User: What surface does this nanobody cover on its target, an anti-sigma factor antagonist from Arsenicicoccus piscis?

Target: MKLQITTADHEHLAVLAVTGEIDIATSTQLRQAIDEVVRAGAIDVVLDLRQVTFMDSSGLSVVVGRLKMLRRVDGRLSVVGADAKIRRIFEVTGLDQVVPLYDTVEEVPELGGHRPAPASRAGRDAGLIVEP

Starting nanobody: EVKLVESGGGLVQPGGSLRLSCAASGSISDFLFIGWYRQTPGKQRDLVADITDDGITDYGDSVKGRFTISRDNTKNTVYLQMNSLKPEDTAVYYCYGLDERARKYWGQGTQVTVSS

In silico complex, binder last:
Amino acid sequence: MKLQITTADHEHLAVLAVTGEIDIATSTQLRQAIDEVVRAGAIDVVLDLRQVTFMDSSGLSVVVGRLKMLRRVDGRLSVVGADAKIRRIFEVTGLDQVVPLYDTVEEVPELGGHRPAPASRAGRDAGLIVEP
Amino acid sequence: EVKLVESGGGLVQPGGSLRLSCAASGSISDFLFIGWYRQTPGKQRDLVADITDDGITDYGDSVKGRFTISRDNTKNTVYLQMNSLKPEDTAVYYCYGLDERARKYWGQGTQVTVSS
Repeated sequence: MKLQITTADHEHLAVLAVTGEIDIATSTQLRQAIDEVVRAGAIDVVLDLRQVTFMDSSGLSVVVGRLKMLRRVDGRLSVVGADAKIRRIFEVTGLDQVVPLYDTVEEVPELGGHRPAPASRAGRDAGLIVEP
Repeated sequence: EVKLVESGGGLVQPGGSLRLSCAASGSISDFLFIGWYRQTPGKQRDLVADITDDGITDYGDSVKGRFTISRDNTKNTVYLQMNSLKPEDTAVYYCYGLDERARKYWGQGTQVTVSS
């Protein structure tokens, strides 16, 4: 029923920590929170879903719509911390193919050409990998 | 480079109406957000209303049901219809846009004064 969203900056990332259920009654709140950080200049947005217990098609529609918006400004929308149930919802719908899923905020690579090599794991053990 | 120019501000009595216009010197169809903020002296600018690139409108809580935002992409113009105006609506109203290159644009502002 209740959705709580808190926003924090993590280096270049705008991180939205979401708690509760994302459904038809709450999905507008999620969209508005994303749009607020984008209006403020964020183009690299992370949804932290560690404390999200449910997500339906209305929530997925918000994710798709905001992904499209961010792609227009060469930004991105990433997800961290989704548990197995929430991750499966992304997988069943194919959204995991276009929205990167990570375990932690520290695993999110830098936007704009500083990306970890696919085979590199050293940075994940000690933090982020930033490659020129 | 796009420039935003507001018009339509002025003095109006409580309960009255005004329509603001924001003319852009270039295309606004590519903006992620375009709309209006307002500012009273000594306070931060507050969102009044805007339109996203996919057509979703948002309104500030204090203006919902009284204000309506619209745009005409062929004229590169955004409108704010303000009805049932209150003294609390007195502010400088700024046209605002965020384009697809993440560049922010602000108009010069137009004064709206609601007073007897």

Advisor: It covers a mostly helical face, where the target's Arg31, Arg39, Arg66 and Arg72 surround Asp35 and the hydrophobic Val38, Met69 and Val73. Every structure and binding outcome here is a computer prediction, not a measurement. Numbering runs sequentially along each chain, without an antibody scheme, and each mutant is compared with the parent sequence, the best design so far.

User: Say we put F33G into the binder. Gain, loss, or no real change in binding?

Advisor: A large predicted loss. Phe33, in CDR1, rests against the target's Asp35, Val38, Arg39 and Met69, and the mutant has no reliable docked structure. Glycine probably leaves a hollow there and may loosen the loop.

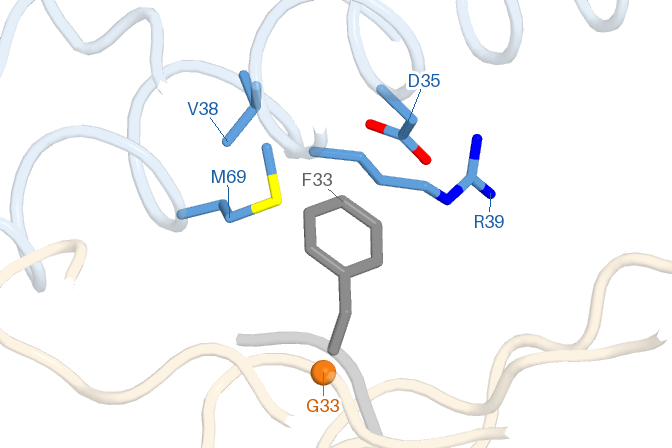
F33G overlaid on the parent's pose by Asp35, Val38, Arg39 and Met69, with the old side chain gray, the new orange and target residues blue. Only one of the repeated predictions is pictured each time, with dashes for its possible hydrogen bonds; the text follows the consensus of the predictions, so the two can differ.

User: In what direction, if any, would K104A move binding?

Advisor: Sharply downward in the prediction. Lys104, in CDR3, only grazes the target's Arg39, Ala40 and Gly41, yet with alanine no convincing complex forms. Such light contacts don't explain the drop.

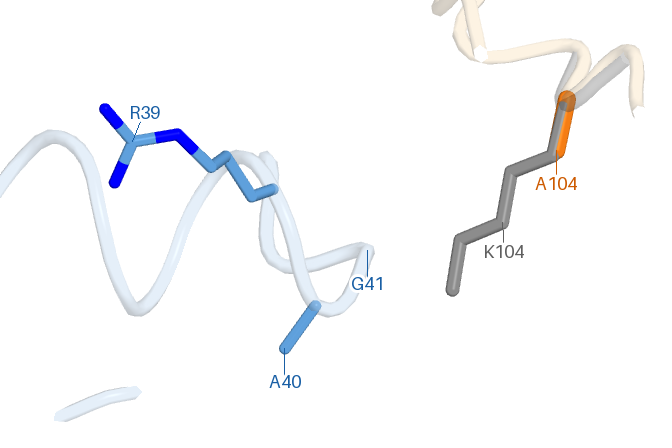
K104A overlaid on the parent's pose, near the target's Arg39, Ala40 and Gly41.

User: Would one expect D30S to bind less well than the parent sequence?

Advisor: No, better binding is expected, and D30S is carried forward. Asp30, in CDR1, meets the target's Arg72 through a salt bridge and a backbone hydrogen bond, while serine just brushes it. The binder's Asp53 and Glu100 also pair with that arginine, so shedding an acid may relieve crowded negative charge.

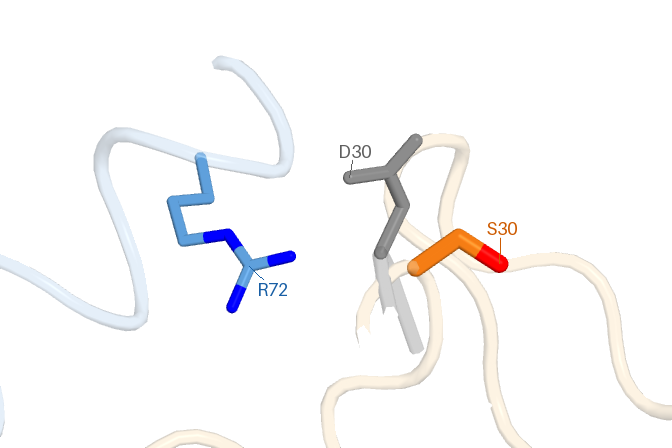
D30S beside the target's Arg72.

User: With I56F, is it gain, loss, or no real change?

Advisor: A predicted gain, so I56F joins the parent sequence. Both side chains at this CDR2 position lie against the target's Arg31. An aromatic ring plausibly offers arginine a broader surface and a cation-pi attraction.

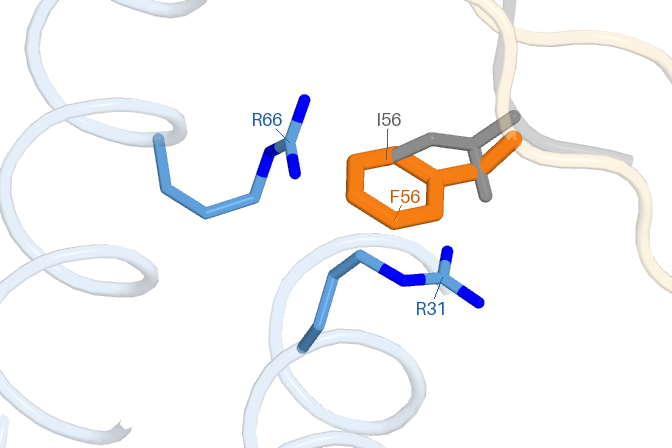
I56F with the target's Arg31 and Arg66.

User: Which way, if any, does Y96E shift binding?

Advisor: Far downward, as modelled. Tyr96, in CDR3, hydrogen-bonds to the backbone of the target's Arg39, whereas glutamate finds no lasting partner, perhaps because it is shorter. New hydrogen bonds, from the binder's Ser29 backbone to Arg72 and from its Lys104 to the Arg39 backbone, do not compensate.

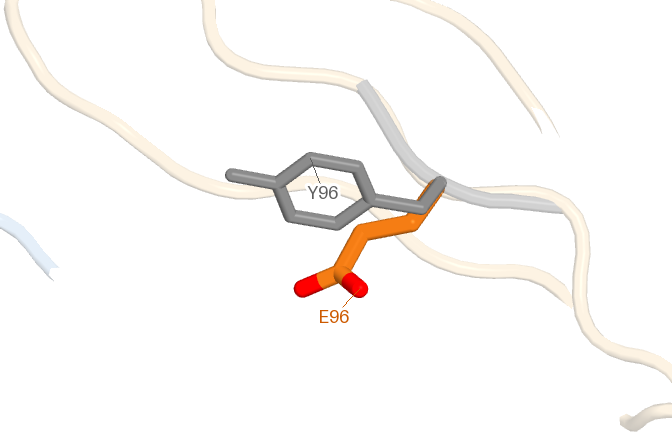
Y96E with the parent overlaid on the mutant's pose, and no target residue near enough to draw.

User: Is weaker binding predicted for T57Y?

Advisor: No, comparable binding is predicted, and the parent sequence stays. Thr57, in CDR2, only skims the target's Arg31, and tyrosine makes no consistent contact, so the extra bulk seems to go unused.

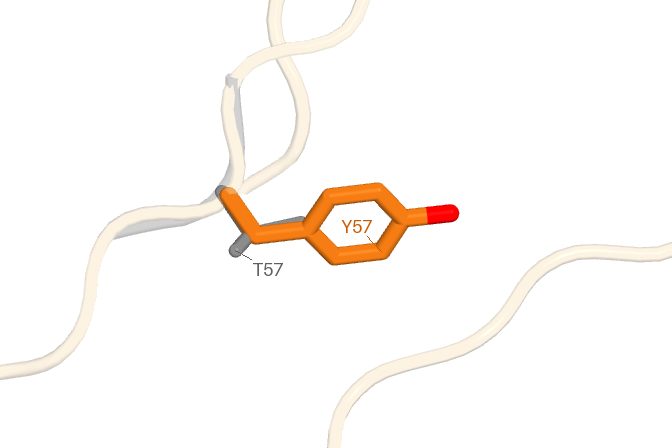
T57Y, with no target residue within drawing range.

User: Suppose we introduce D54T/E100I. Gain, loss, or neither?

Advisor: A heavy computed loss. Asp54 in CDR2 forms a salt bridge with the target's Arg66, and Glu100 in CDR3 with Arg72. Neither replacement is charged, and the mutant has no trustworthy placement. Losing the bridges is a likely cause, though their shares can't be separated.

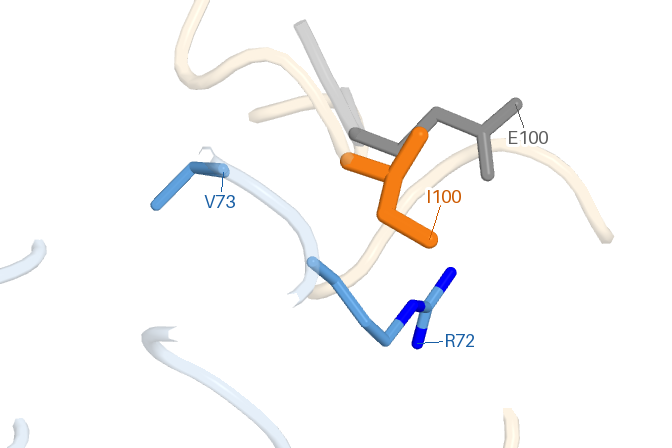
E100I overlaid on the parent's pose, beside the target's Arg72 and Val73.

User: Where would D50Y take binding?

Advisor: Steeply downward, the prediction says. Asp50, in CDR2, forms a salt bridge with the target's Arg39, and with tyrosine the docking becomes uncertain. The ring cannot supply the charge and may be too bulky here.

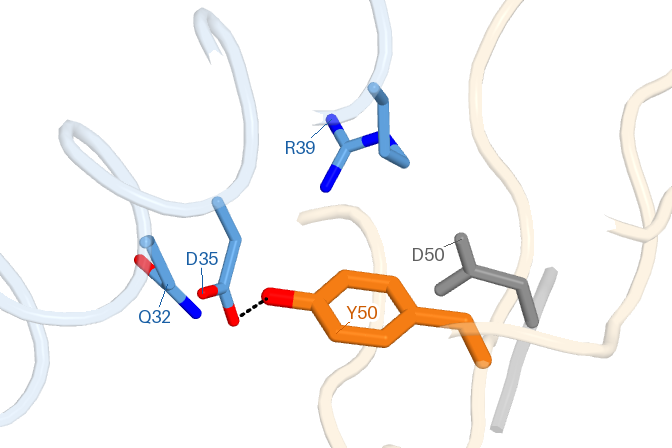
D50Y among the target's Gln32, Asp35 and Arg39.

User: Would T57V be expected to weaken binding?

Advisor: No, predicted binding is about the same, and Thr57 is retained. Valine swaps threonine's hydroxyl for a methyl and keeps no stable hold where threonine grazes the target's Arg31. Together with the tyrosine result, this suggests a tolerant edge position.

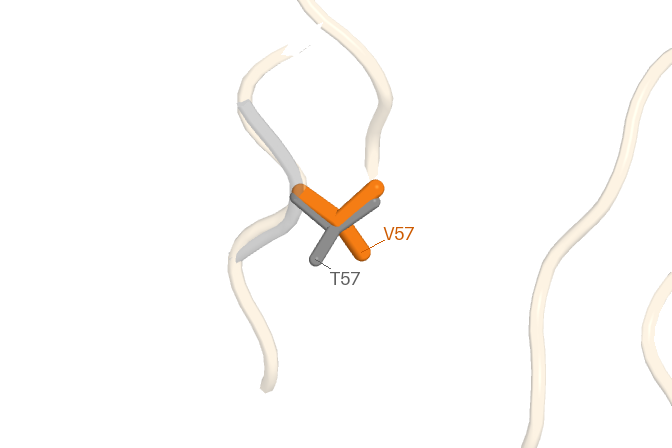
T57V, with no target residue close enough to show.

User: Say we make D54N/L98K. Does binding gain, lose, or hold?

Advisor: It is predicted to lose badly, with no dependable complex. Asparagine removes the charge that pairs Asp54 with the target's Arg66. Lysine puts a positive charge where Leu98, in CDR3, nestles against the target's Val38, with Arg39 nearby. Either could be responsible.

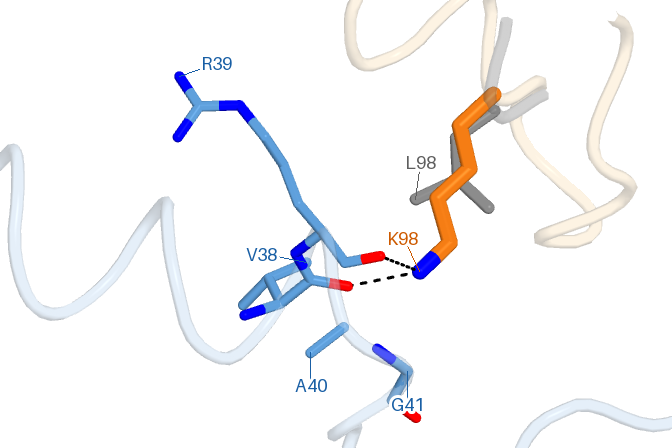
L98K by the target's Val38, Arg39, Ala40 and Gly41.

User: In what direction does F31M push binding?

Advisor: In none; modelled binding stays put, as does the parent sequence. The binder's Phe31, in CDR1, hardly reaches the target's Arg72, and the same goes for methionine. The binder's Lys104 picks up a hydrogen bond to the target's Arg39 backbone, without evident benefit.

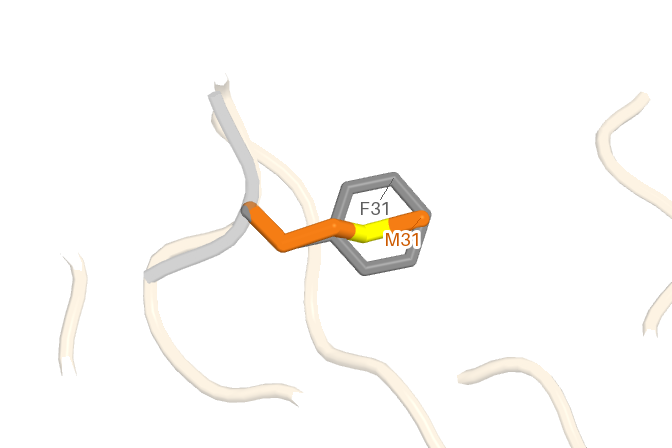
F31M, with no target residue near enough to appear.

User: Would one expect D58L to bind less well?

Advisor: Yes, much weaker binding is predicted. Asp58, in CDR2, forms salt bridges with the target's Arg31 and Arg39 and hydrogen-bonds to Gln32. Leucine can do none of this, and no credible pose emerges. That polar network apparently outweighs any repulsion from the target's nearby Asp35.

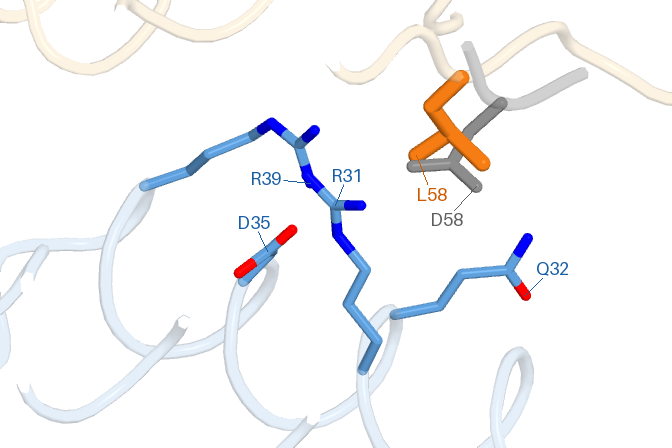
D58L amid the target's Arg31, Gln32, Asp35 and Arg39.

User: What about S30A/T52I: gain, loss, or no real change?

Advisor: A large loss is predicted. In the current parent sequence, Ser30's backbone hydrogen-bonds to the target's Arg72, a contact that fades to a light touch with alanine. Thr52, in CDR2, skims the target's Arg31 and Asp35, while isoleucine presses against Asp35. Covering a carboxylate with hydrocarbon could be costly, but neither mutation is tested alone.

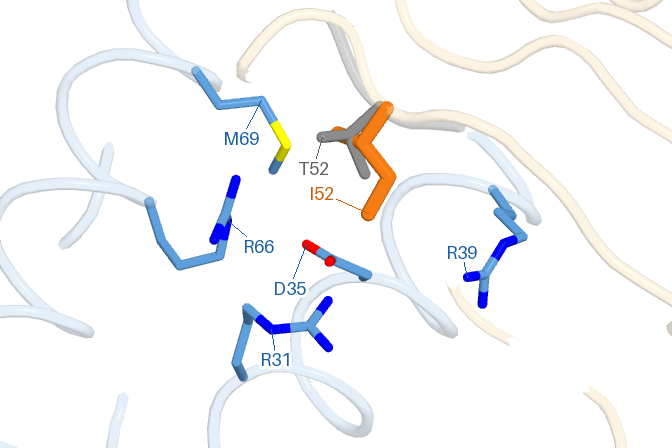
T52I with the parent overlaid on the mutant's pose, near the target's Arg31, Asp35, Arg39, Arg66 and Met69.

User: Which way would F56S/L98F move binding?

Advisor: Strongly downward, by prediction. Ser56 still contacts the target's Arg31, Phe98 still sits on Val38, and the binder's Lys104 adds a hydrogen bond to the Arg39 backbone, so the contacts alone don't account for it. Losing the ring at 56 would fit the I56F result, though Phe98 may contribute.

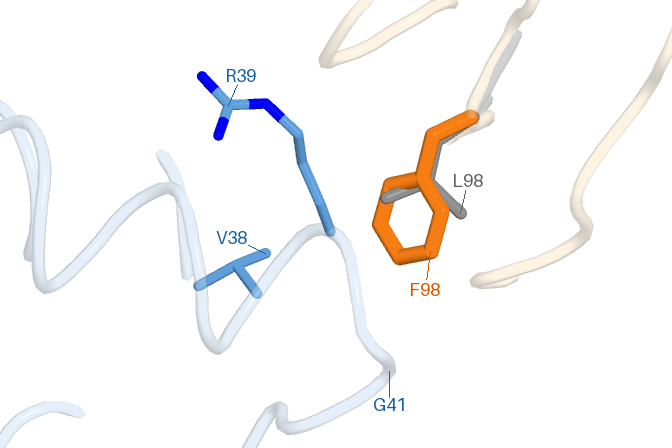
L98F beside the target's Val38, Arg39 and Gly41.

User: Is D50K/D53H expected to bind less well than the parent sequence?

Advisor: Yes, it is expected to bind far less well, and its position on the target is unresolved. Lysine turns Asp50's attraction to the target's Arg39 into likely repulsion. Histidine replaces Asp53, a CDR2 residue that leans on the target's Arg72 and forms a salt bridge with it. D50Y suggests position 50 could explain the drop, leaving the cost at 53 unknown.

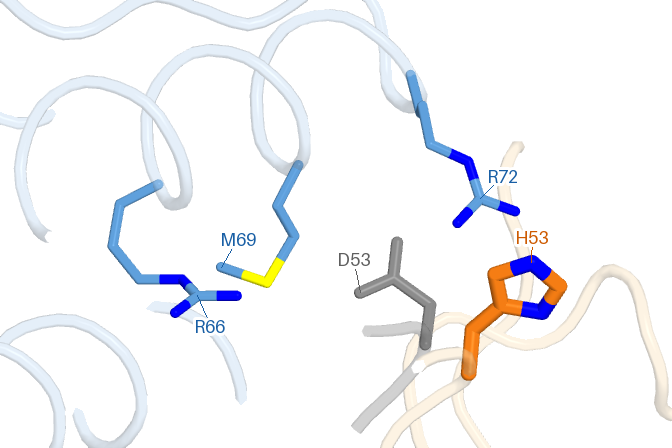
D53H overlaid on the parent's pose, by the target's Arg66, Met69 and Arg72.

User: Say we engineer in L98Y/K104I. Gain, loss, or no real change?

Advisor: A predicted gain, and both mutations are kept. Tyr98 preserves leucine's packing on the target's Val38 and adds a hydrogen bond to that residue's backbone. Ile104 trades lysine's faint contacts around the target's Arg39 for a faint one with Ile129, and the binder's Glu100 now packs against Arg72. The tyrosine hydroxyl may help, as may removing a positive charge near Arg39. Since alanine at 104 fares poorly, charge removal alone seems insufficient, and neither mutation can take sole credit.

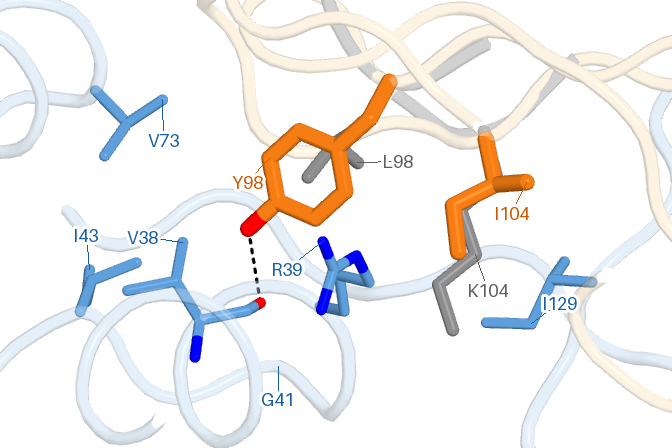
L98Y/K104I with the parent overlaid on the mutant's pose, near the target's Val38, Arg39, Gly41, Ile43, Val73 and Ile129.

User: Which design comes out best overall?

Advisor: The one carrying D30S/I56F/L98Y/K104I. It is predicted to bind far better than the starting nanobody, with a confidently modelled interface.

Its sequence: EVKLVESGGGLVQPGGSLRLSCAASGSISSFLFIGWYRQTPGKQRDLVADITDDGFTDYGDSVKGRFTISRDNTKNTVYLQMNSLKPEDTAVYYCYGYDERARIYWGQGTQVTVSS

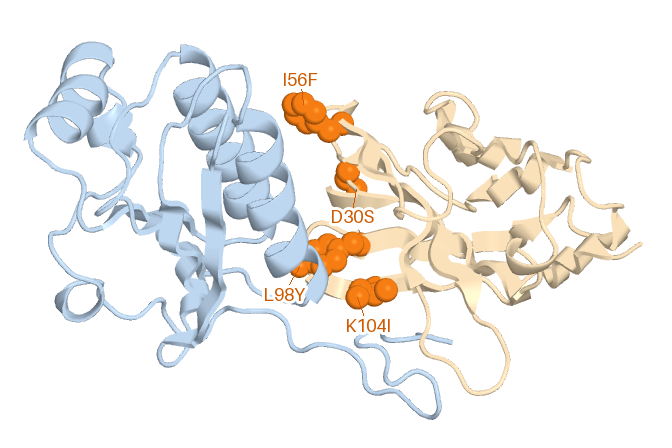
The whole final complex, with the target pale blue, the binder pale orange and side chains changed from the start as orange spheres.

User: So what does this target want from a binder?

Advisor: The predictions favor acids facing its arginines. The clearest cases are the binder's Asp50 against Arg39, and Asp58 against Arg31 and Arg39. Asp54 against Arg66, and Asp53 and Glu100 against Arg72, also look worth keeping, though they are changed only in double mutants. More acid isn't always better, since serine beats aspartate at binder position 30.

They also favor aromatic side chains on the binder: Phe33 over the target's Val38 region, Phe56 on Arg31, and Tyr98 on Val38, paired with Ile104. Tyr96 is preferred to glutamate, although it is not among the final design's main contacts. The binder's Leu32 on Met69, Arg72 and Val73, and its framework Trp106 on Leu128, add packing that no mutant probes.

Binder positions 31 and 57 tolerate the substitutions tried, without benefit. The predictions argue against stripping position 33 or 104 down to a tiny residue and against neutralizing the acids at 50 and 58. Less directly, they discourage placing lysine at 50 or 98, near the target's Arg39, or pressing isoleucine at 52 onto its Asp35.